# Side-chain substitutions in a minibinder for a 3-beta hydroxysteroid dehydrogenase/isomerase

Target sequence: MKFTIFGASGGTGLQLIDQAINKGHTVKAFARAADRIPFTREGLTVVEGNVFSEEDVGSAVEGQDAVFVALGATARSPSDLCLRGTRSIVNAMRRHKVKRLVVLTGFGTSRESRNQLGIGMRMIVKLVSLITFREFYDKERQDGIVRNSGLDWTIVQPSRLTNEPGKGRYKHGAFTPSMLAKISRDDVARFMIDSVEHARYIKQSSFIHD

Starting binder sequence: GIIEEVKEYLREQGVGPERERFIAGVFRDAFKYIRRENPGASEEELQEMEQQFFELQKEYVEQQLQ

Predicted complex (target, then binder):
Amino acid sequence: MKFTIFGASGGTGLQLIDQAINKGHTVKAFARAADRIPFTREGLTVVEGNVFSEEDVGSAVEGQDAVFVALGATARSPSDLCLRGTRSIVNAMRRHKVKRLVVLTGFGTSRESRNQLGIGMRMIVKLVSLITFREFYDKERQDGIVRNSGLDWTIVQPSRLTNEPGKGRYKHGAFTPSMLAKISRDDVARFMIDSVEHARYIKQSSFIHD
Amino acid sequence: GIIEEVKEYLREQGVGPERERFIAGVFRDAFKYIRRENPGASEEELQEMEQQFFELQKEYVEQQLQ
């Protein structure tokens, strides 16, 4: 299959590139600067562009089978990066008739997901929302854009992310994870690709944890 | 103790004094809840649970900002 990855230079993005190519897919990796993806591979194209540019995003999604979004705010990014970037991506996907979208959001960034959490995780999410309210709100609005897109979307809500090697096994779905739950970026990427390959979680959200 | 560590962390995140007071209060409520749910735990065990909650909280904040 032909994939485009936004947020490709981030930890999960790099895992998505590696695993997708190892499985025989081709990848367009979208990055603000090409040097943020400091390697070359057969089947990988690095596309330098601005995620707020409709033209750049359109060129990146045209002709592709699925789009992965793993955008994350940095100290230098606008507080509405995830919302505005995702809006551009959704608009371009609709224009170019690309339907499959998999988005990595923040944990508990929708009312539906918060209502599923146990008391301990609800306290964690409340404190995150208070401490990082602009970034949390950005991801909550991103979640809304995806849900209302009309695309074949999947929203992935990881527990605490680690950089450990993936175990190749994890729990996913609507269960309430414990406060101690974790998941490697390796296994998140595996889940995201598997959801496309097996047509799972279309127009659904999923928690993911070990 | 741990509340002073929480306040220092909040200042490092750029939280102003009014928000700091409010958020520190929410942490206190969370720590009280932890203690209430573990009535057989020793003081040392309770302090470890509070610290673990705070460390997990910081990890989720960091993750949200990536």
């Amino acid at each position: 299959m032909k994939f485009t990855i936004f947020g490709a230079s981030g930890g999960t993005g790099l895992q998505l590139i590696d695993q997708a190519i190892n499985k025989g897919h081709t990848v367009k990796a979208f990055a603000r600067a090409a040097d943020r993806i400091p390697f070359t591979r057969e089947g990988l194209t690095v596309v330098e562009g601005n995620v707020f540019s409709e033209e750049d995003v359109g060129s990146a999604v045209e002709g592709q089978d699925a789009v992965f979004v793993a955008l994350g705010a940095t100290a230098r990014s606008p507080s509405d990066l995830c919302l505005r970037g995702t809006r551009s991506i959704v608009n371009a996907m609709r224009r170019h008739k690309v339907k499959r979208l998999v988005v990595l959001t923040g944990f508990g960034t929708s009312r539906e997901s918060r209502n599923q959490l146990g008391i301990g995780m609800r306290m964690i999410v409340k404190l995150v929302s208070l401490i990082t309210f602009r970034e949390f709100y950005d991801k909550e609005r991103q979640d809304g854009i995806v849900r209302n897109s009309g695309l074949d979307w999947t929203i992935v809500q990881p527990s605490r992310l680690t950089n450990e090697p993936g175990k190749g096994r994890y729990k996913h779905g609507a269960f309430t994870p414990s406060m101690l739950a974790k998941i490697s970026r390796d296994d998140v990427a595996r889940f995201m690709i598997d959801s496309v390959e097996h047509a799972r979680y279309i127009k659904q959200s999923s928690f993911i944890h070990d | 103790g741990i509340i002073e560590e929480v306040k220092e962390y909040l200042r490092e995140q750029g939280v102003g004094p009014e928000r700091e007071r409010f958020i520190a209060g929410v942490f206190r409520d969370a720590f009280k809840y932890i203690r209430r749910e573990n009535p057989g735990a020793s003081e040392e065990e309770l302090q470890e649970m509070e610290q673990q909650f705070f460390e997990l909280q910081k990890e989720y904040v960091e993750q949200q900002l990536q």

The target is a 3-beta hydroxysteroid dehydrogenase/isomerase from Bacillales. Its site centers on a largely hydrophobic helical stretch that includes Met123, Ile124, Leu127, Val128, Leu130 and Ile131. The 66-residue binder meets this stretch with three helices, the third of which also reaches the target's Arg160 and Phe136.

All structures here, and every reported gain, loss or tie, are computational estimates rather than measurements. Each mutant carries substitutions in the binder and is compared with the reference, the best design so far, which is initially the starting sequence.

## p.Phe27Leu

Phe27, in binder helix 2, rests against the target's Leu127 and Ile131. True or false: leucine here would boost predicted affinity.

Prediction: False; computed affinity goes down. Leu27 only grazes Leu127 and loses Ile131, although the binder's Gln57 gains a hydrogen bond to the target's Ile124 backbone. Leucine is probably too small to cover the surface that the ring spans.

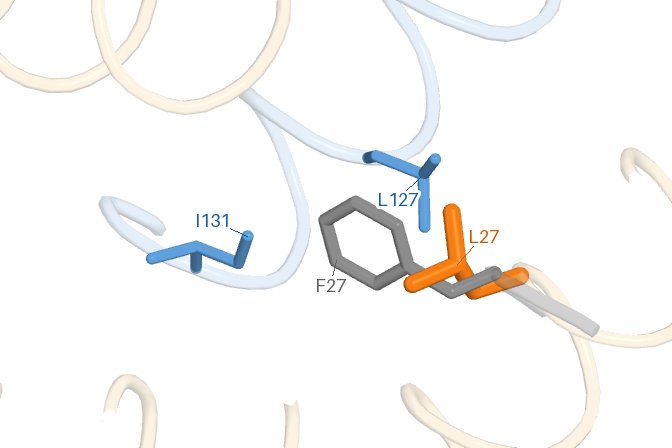
p.Phe27Leu beside Leu127 and Ile131, with the old side chain gray, the new one orange and target residues blue. Here and below, any dashes link polar atoms that lie close in one sampled model; some don't hold up in repeat predictions, and the text doesn't count them.

## p.Leu56Ser

Leu56, in helix 3, lies against the target's Arg160 and Met179. Is the serine mutant modelled as a tighter or a looser binder than the reference?

Prediction: Much looser. No reliable bound arrangement emerges. A small, polar serine presumably cannot replace leucine's hydrophobic contact with methionine and the arginine's carbon chain.

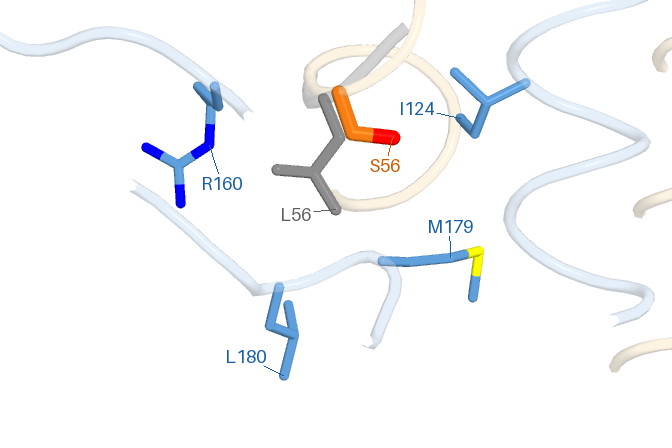
p.Leu56Ser, overlaid on the reference pose, near target Arg160 and Met179.

## p.Val61Trp

Val61, in helix 3, sits against the target's Val128, Ile131 and Thr132. Does tryptophan enhance predicted binding?

Prediction: No, it sharply reduces modelled binding. The mutant cannot be placed on the target with confidence, perhaps because the bulky indole has no room there.

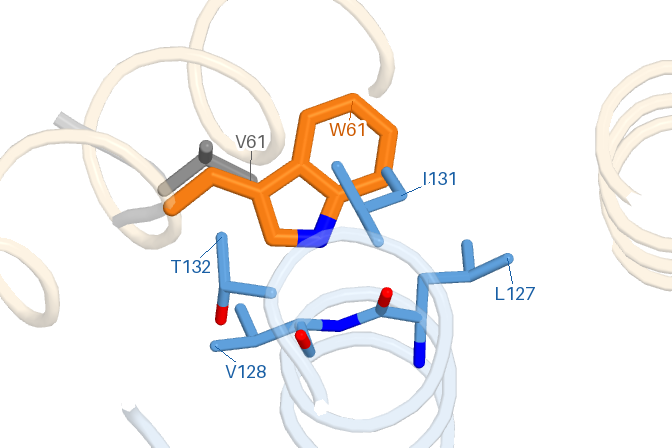
p.Val61Trp, overlaid on the reference pose, near target Val128, Ile131 and Thr132.

## p.Ala30Arg

Ala30, in helix 2, touches the target's Met123. True or false: arginine would raise computed affinity.

Prediction: False; predicted affinity falls steeply. The binder's placement becomes uncertain. A long, charged side chain likely fits poorly where a single methyl group meets a hydrophobic surface.

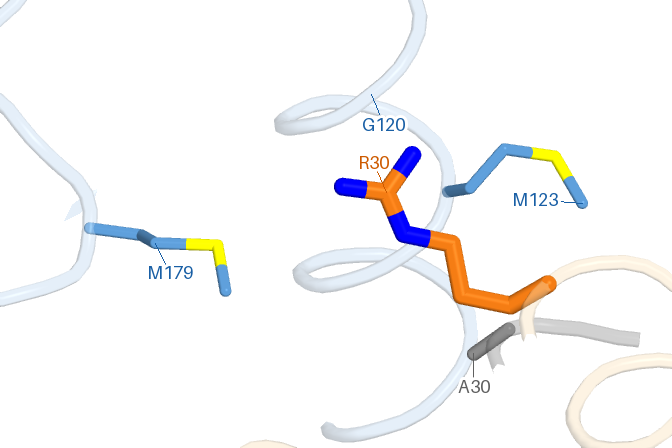
p.Ala30Arg near target Gly120, Met123 and Met179.

## p.Gln66Met

The binder's last residue, Gln66, hydrogen-bonds to the target's Arg185 and, backbone to backbone, to Ala73. Is the methionine mutant expected to bind more tightly or more loosely?

Prediction: Neither; computed affinity roughly matches the reference, which stays. Met66 merely brushes the target's Gly72 and Ala73, and the binder's Gln57 loses its packing against target Ile124. The terminal hydrogen bonds may add little because water competes for them.

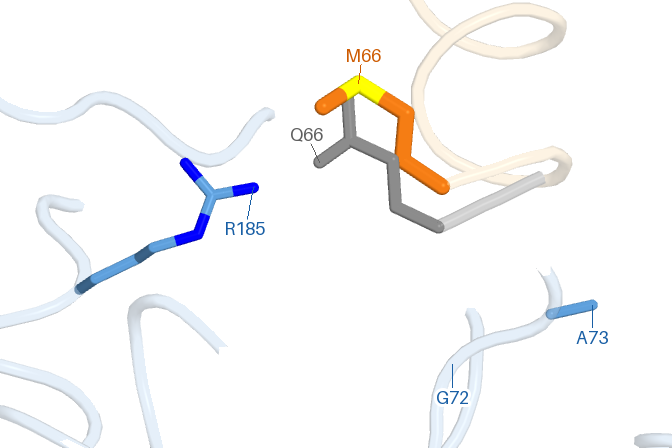
p.Gln66Met near target Gly72, Ala73 and Arg185.

## p.Arg19Leu

Arg19, in helix 2, hydrogen-bonds to the backbone of the target's Leu130. Does leucine strengthen modelled binding?

Prediction: No, predicted binding is far weaker. No dependable pose is found. Leucine's side chain cannot donate a hydrogen bond, so the binder may lose an anchor near the end of the target helix.

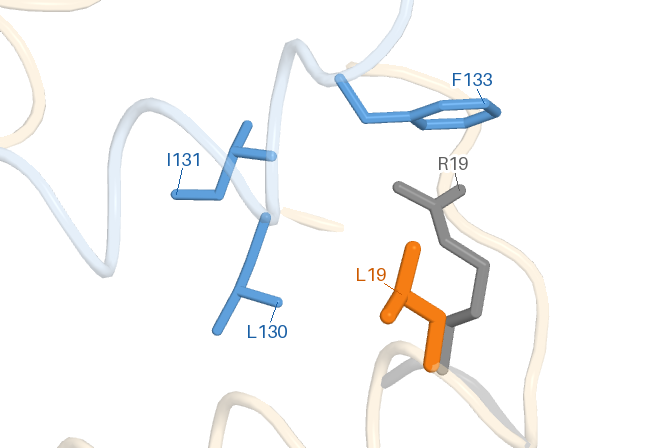
p.Arg19Leu, overlaid on the reference pose, near target Leu130 and Ile131.

## p.Ile23Leu + p.Gln52Trp

Ile23, in helix 2, contacts the target's Leu130 and Ile131, while Gln52, in helix 3, skims its Leu180. True or false: together these substitutions would boost predicted affinity.

Prediction: False; computed affinity drops a long way. The complex has no trustworthy arrangement. Altered branching at 23 or added bulk at 52 could disturb the fit, but neither is tested alone.

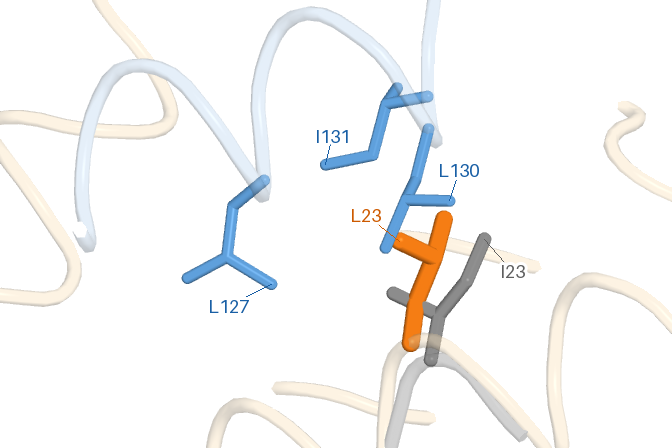
p.Ile23Leu, overlaid on the reference pose, near target Leu127, Leu130 and Ile131.

## p.Ala30Ser

Ala30 again starts in contact with the target's Met123. With serine there, is the binder modelled as tighter or looser?

Prediction: Tighter, and this mutant becomes the reference. Ser30 lightly touches the target's Met123 and Leu127, and the binder's Gln57 gains a hydrogen bond to the target's Ile124 backbone. That bond also appears with p.Phe27Leu, so the contacts do not clearly explain the gain. Taken with arginine, the result suggests that this position needs a small residue.

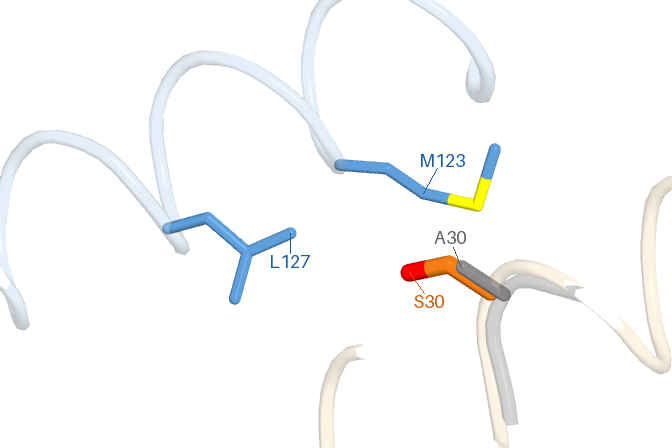
p.Ala30Ser near target Met123 and Leu127.

## p.Tyr33Met

Tyr33, in helix 2, covers the target's Ile119 and Met123. Does methionine enhance computed binding?

Prediction: No, it reduces predicted binding. Met33 reaches the same target residues, so the contacts leave the loss unexplained. A rigid, flat ring may cover them better than a flexible chain.

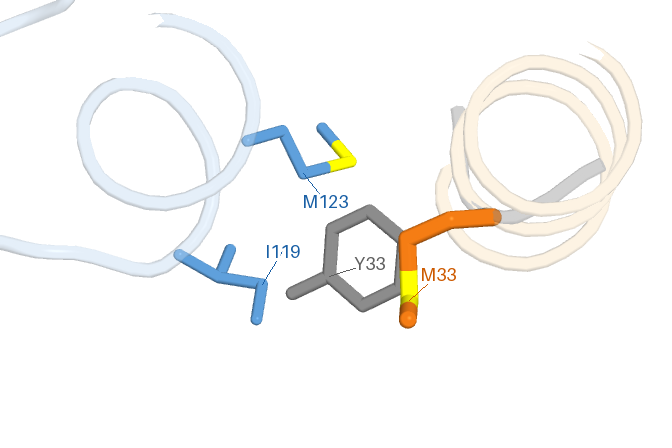
p.Tyr33Met near target Ile119 and Met123.

## p.Tyr9Phe + p.Gln57Val

Tyr9, in helix 1, grazes the target's Ile131. Gln57, in helix 3, lies against its Ile124 and Leu127 and hydrogen-bonds to the Ile124 backbone. True or false: this pair would increase modelled affinity.

Prediction: True, computed affinity goes up, and both substitutions enter the reference. Phe9 still only grazes Ile131, while Val57 keeps the packing without the hydrogen bond. The binder's Arg19 gains a hydrogen bond to the target's Ile131 backbone, and its Leu56 and Tyr60 pick up target Ile124 and Phe107, respectively. Binder Phe53 loses target Met179, and binder Gln64 loses target Val128. Less polar side chains plausibly suit this greasy surface, but the credit cannot be divided.

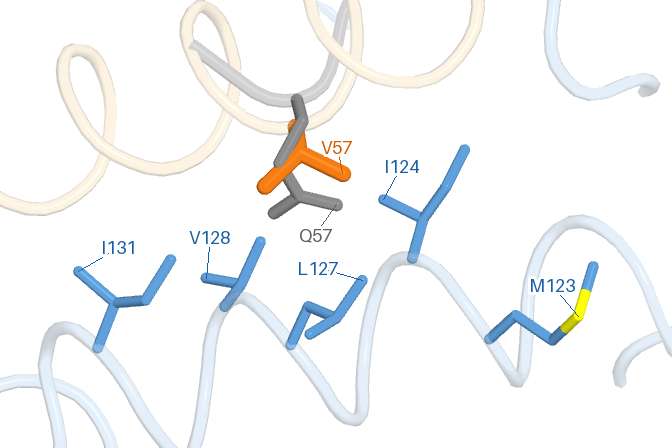
p.Gln57Val near target Ile124 and Leu127.

## p.Tyr60Ile

Tyr60, in helix 3, nestles among the target's Phe107, Met121, Ile124, Ser159 and Arg160, and hydrogen-bonds to the Arg160 backbone. Is the isoleucine mutant predicted to be tighter or looser?

Prediction: Looser in the model. Ile60 meets only the target's Val128. The binder's Leu56 and Gln64 lose contact with target Arg160 and Thr132, respectively, and its Gln63 loses a hydrogen bond to the target's Ser159 backbone. Isoleucine seems too short for this pocket and has no hydroxyl.

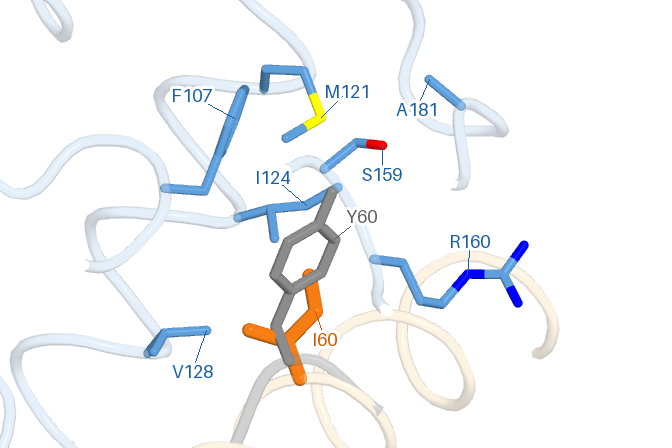
p.Tyr60Ile near target Phe107, Met121, Ile124, Val128 and Arg160.

## p.Gln64Met

Gln64, in helix 3, contacts the target's Thr132, Phe136 and Lys139. Does methionine enhance predicted binding?

Prediction: Yes, modelled binding improves, and Met64 joins the reference. It keeps those partners and adds the target's Glu135. Similar in length to glutamine but nonpolar, methionine probably suits the phenylalanine ring and the carbon portions of its neighbors.

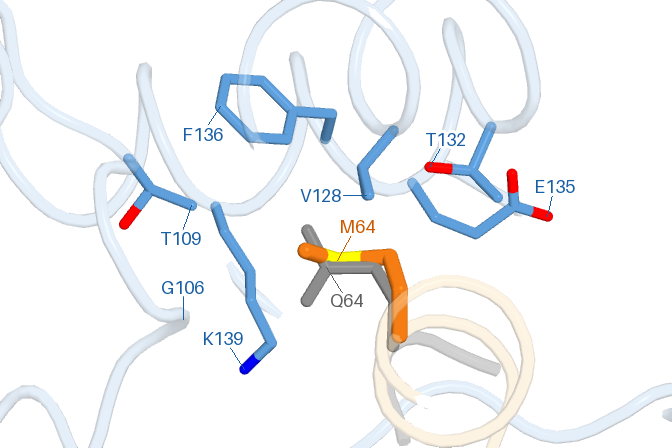
p.Gln64Met near target Thr132, Glu135, Phe136 and Lys139.

## p.Tyr60Thr

Tyr60 still fills the pocket bounded by the target's Phe107, Met121, Ile124, Ser159 and Arg160, bonding to the Arg160 backbone. True or false: threonine would boost computed affinity.

Prediction: False; predicted affinity declines. Thr60 reaches only the target's Val128. The binder's Gln63 loses its bond to target Ser159, and its Met64 loses target Thr132. Since both threonine and isoleucine fall short, tyrosine's reach appears to matter, and a hydroxyl on a short side chain is no replacement.

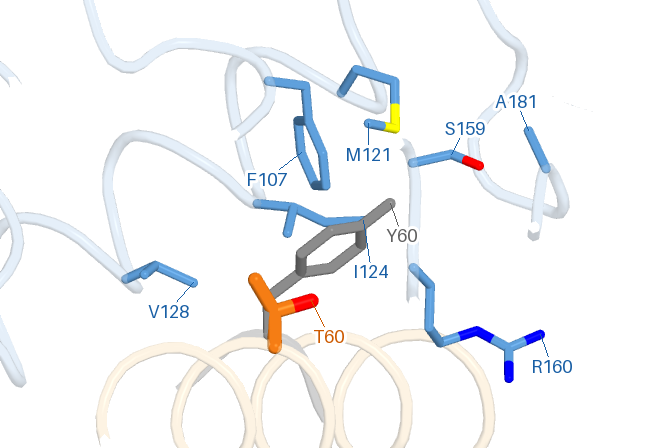
p.Tyr60Thr near target Phe107, Met121, Ile124, Val128 and Arg160.

## p.Val61Ser

Val61 remains against the target's Val128, Ile131 and Thr132. Is the serine mutant expected to be a tighter or a looser binder?

Prediction: Neither; computed affinity is about level, and valine stays. Ser61 touches these residues only faintly, while the binder's Phe9 settles against target Ile131 and its Met64 reaches target Thr109, perhaps compensating. The position seems to tolerate shrinking far better than tryptophan's bulk.

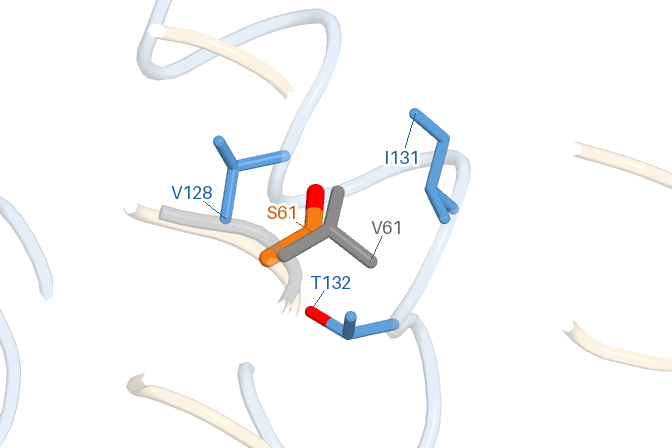
p.Val61Ser near target Val128, Ile131 and Thr132.

## p.Glu18Arg

Glu18, in helix 2, makes no lasting contact with the target. Does arginine enhance modelled binding?

Prediction: No, predicted binding is essentially unaltered, and glutamate stays. Arg18 also finds no steady partner, so the charge reversal probably lies too far from the target to matter.

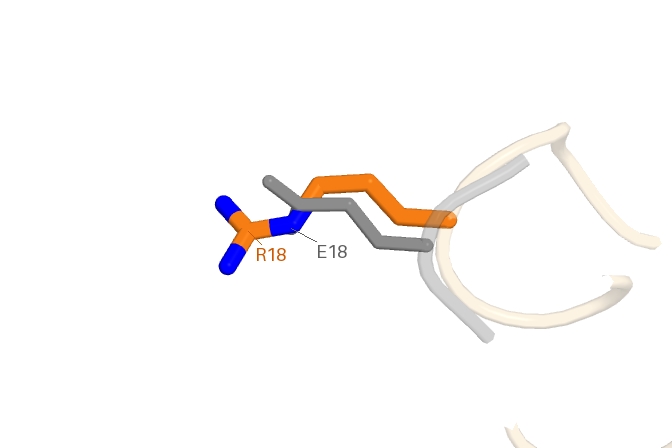
p.Glu18Arg, with no target residue near enough to draw.

## What the target asks of a binder

The best design carries p.Tyr9Phe + p.Ala30Ser + p.Gln57Val + p.Gln64Met. Its interface is modelled with confidence, and it is predicted to bind far better than the starting design.

Final binder sequence: GIIEEVKEFLREQGVGPERERFIAGVFRDSFKYIRRENPGASEEELQEMEQQFFELVKEYVEQMLQ

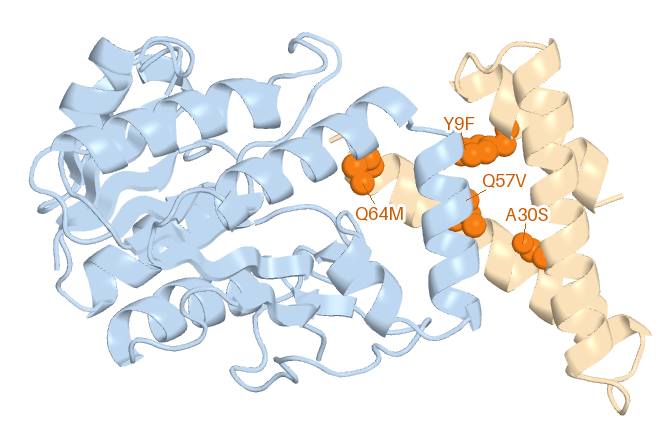
The final complex, with the target pale blue, the binder pale orange and the side chains that differ from the start as orange spheres.

The predictions favor a hydrophobic binder face along the target's helical stretch, with aromatic rings at binder positions 27 and 33 and leucine at 56. They favor tyrosine at 60, long enough to fill its pocket and bond to the target's Arg160 backbone, and arginine at 19 to engage the backbone of the target's Leu130 and Ile131. Methionine is preferred to glutamine at 64, while Phe9 and Val57 are supported only as a pair. Binder Phe53, Glu59 and Gln63 also form part of the modelled interface but are untested.

Binder positions 30 and 61 appear to need small side chains: serine at 30, and valine or serine at 61. Positions 18 and 66 tolerate the substitutions tried. The predictions argue against bulk at 30 or 61, the combination of Leu23 and Trp52, and trading the side chains at 19, 27, 33, 56 or 60 for smaller ones.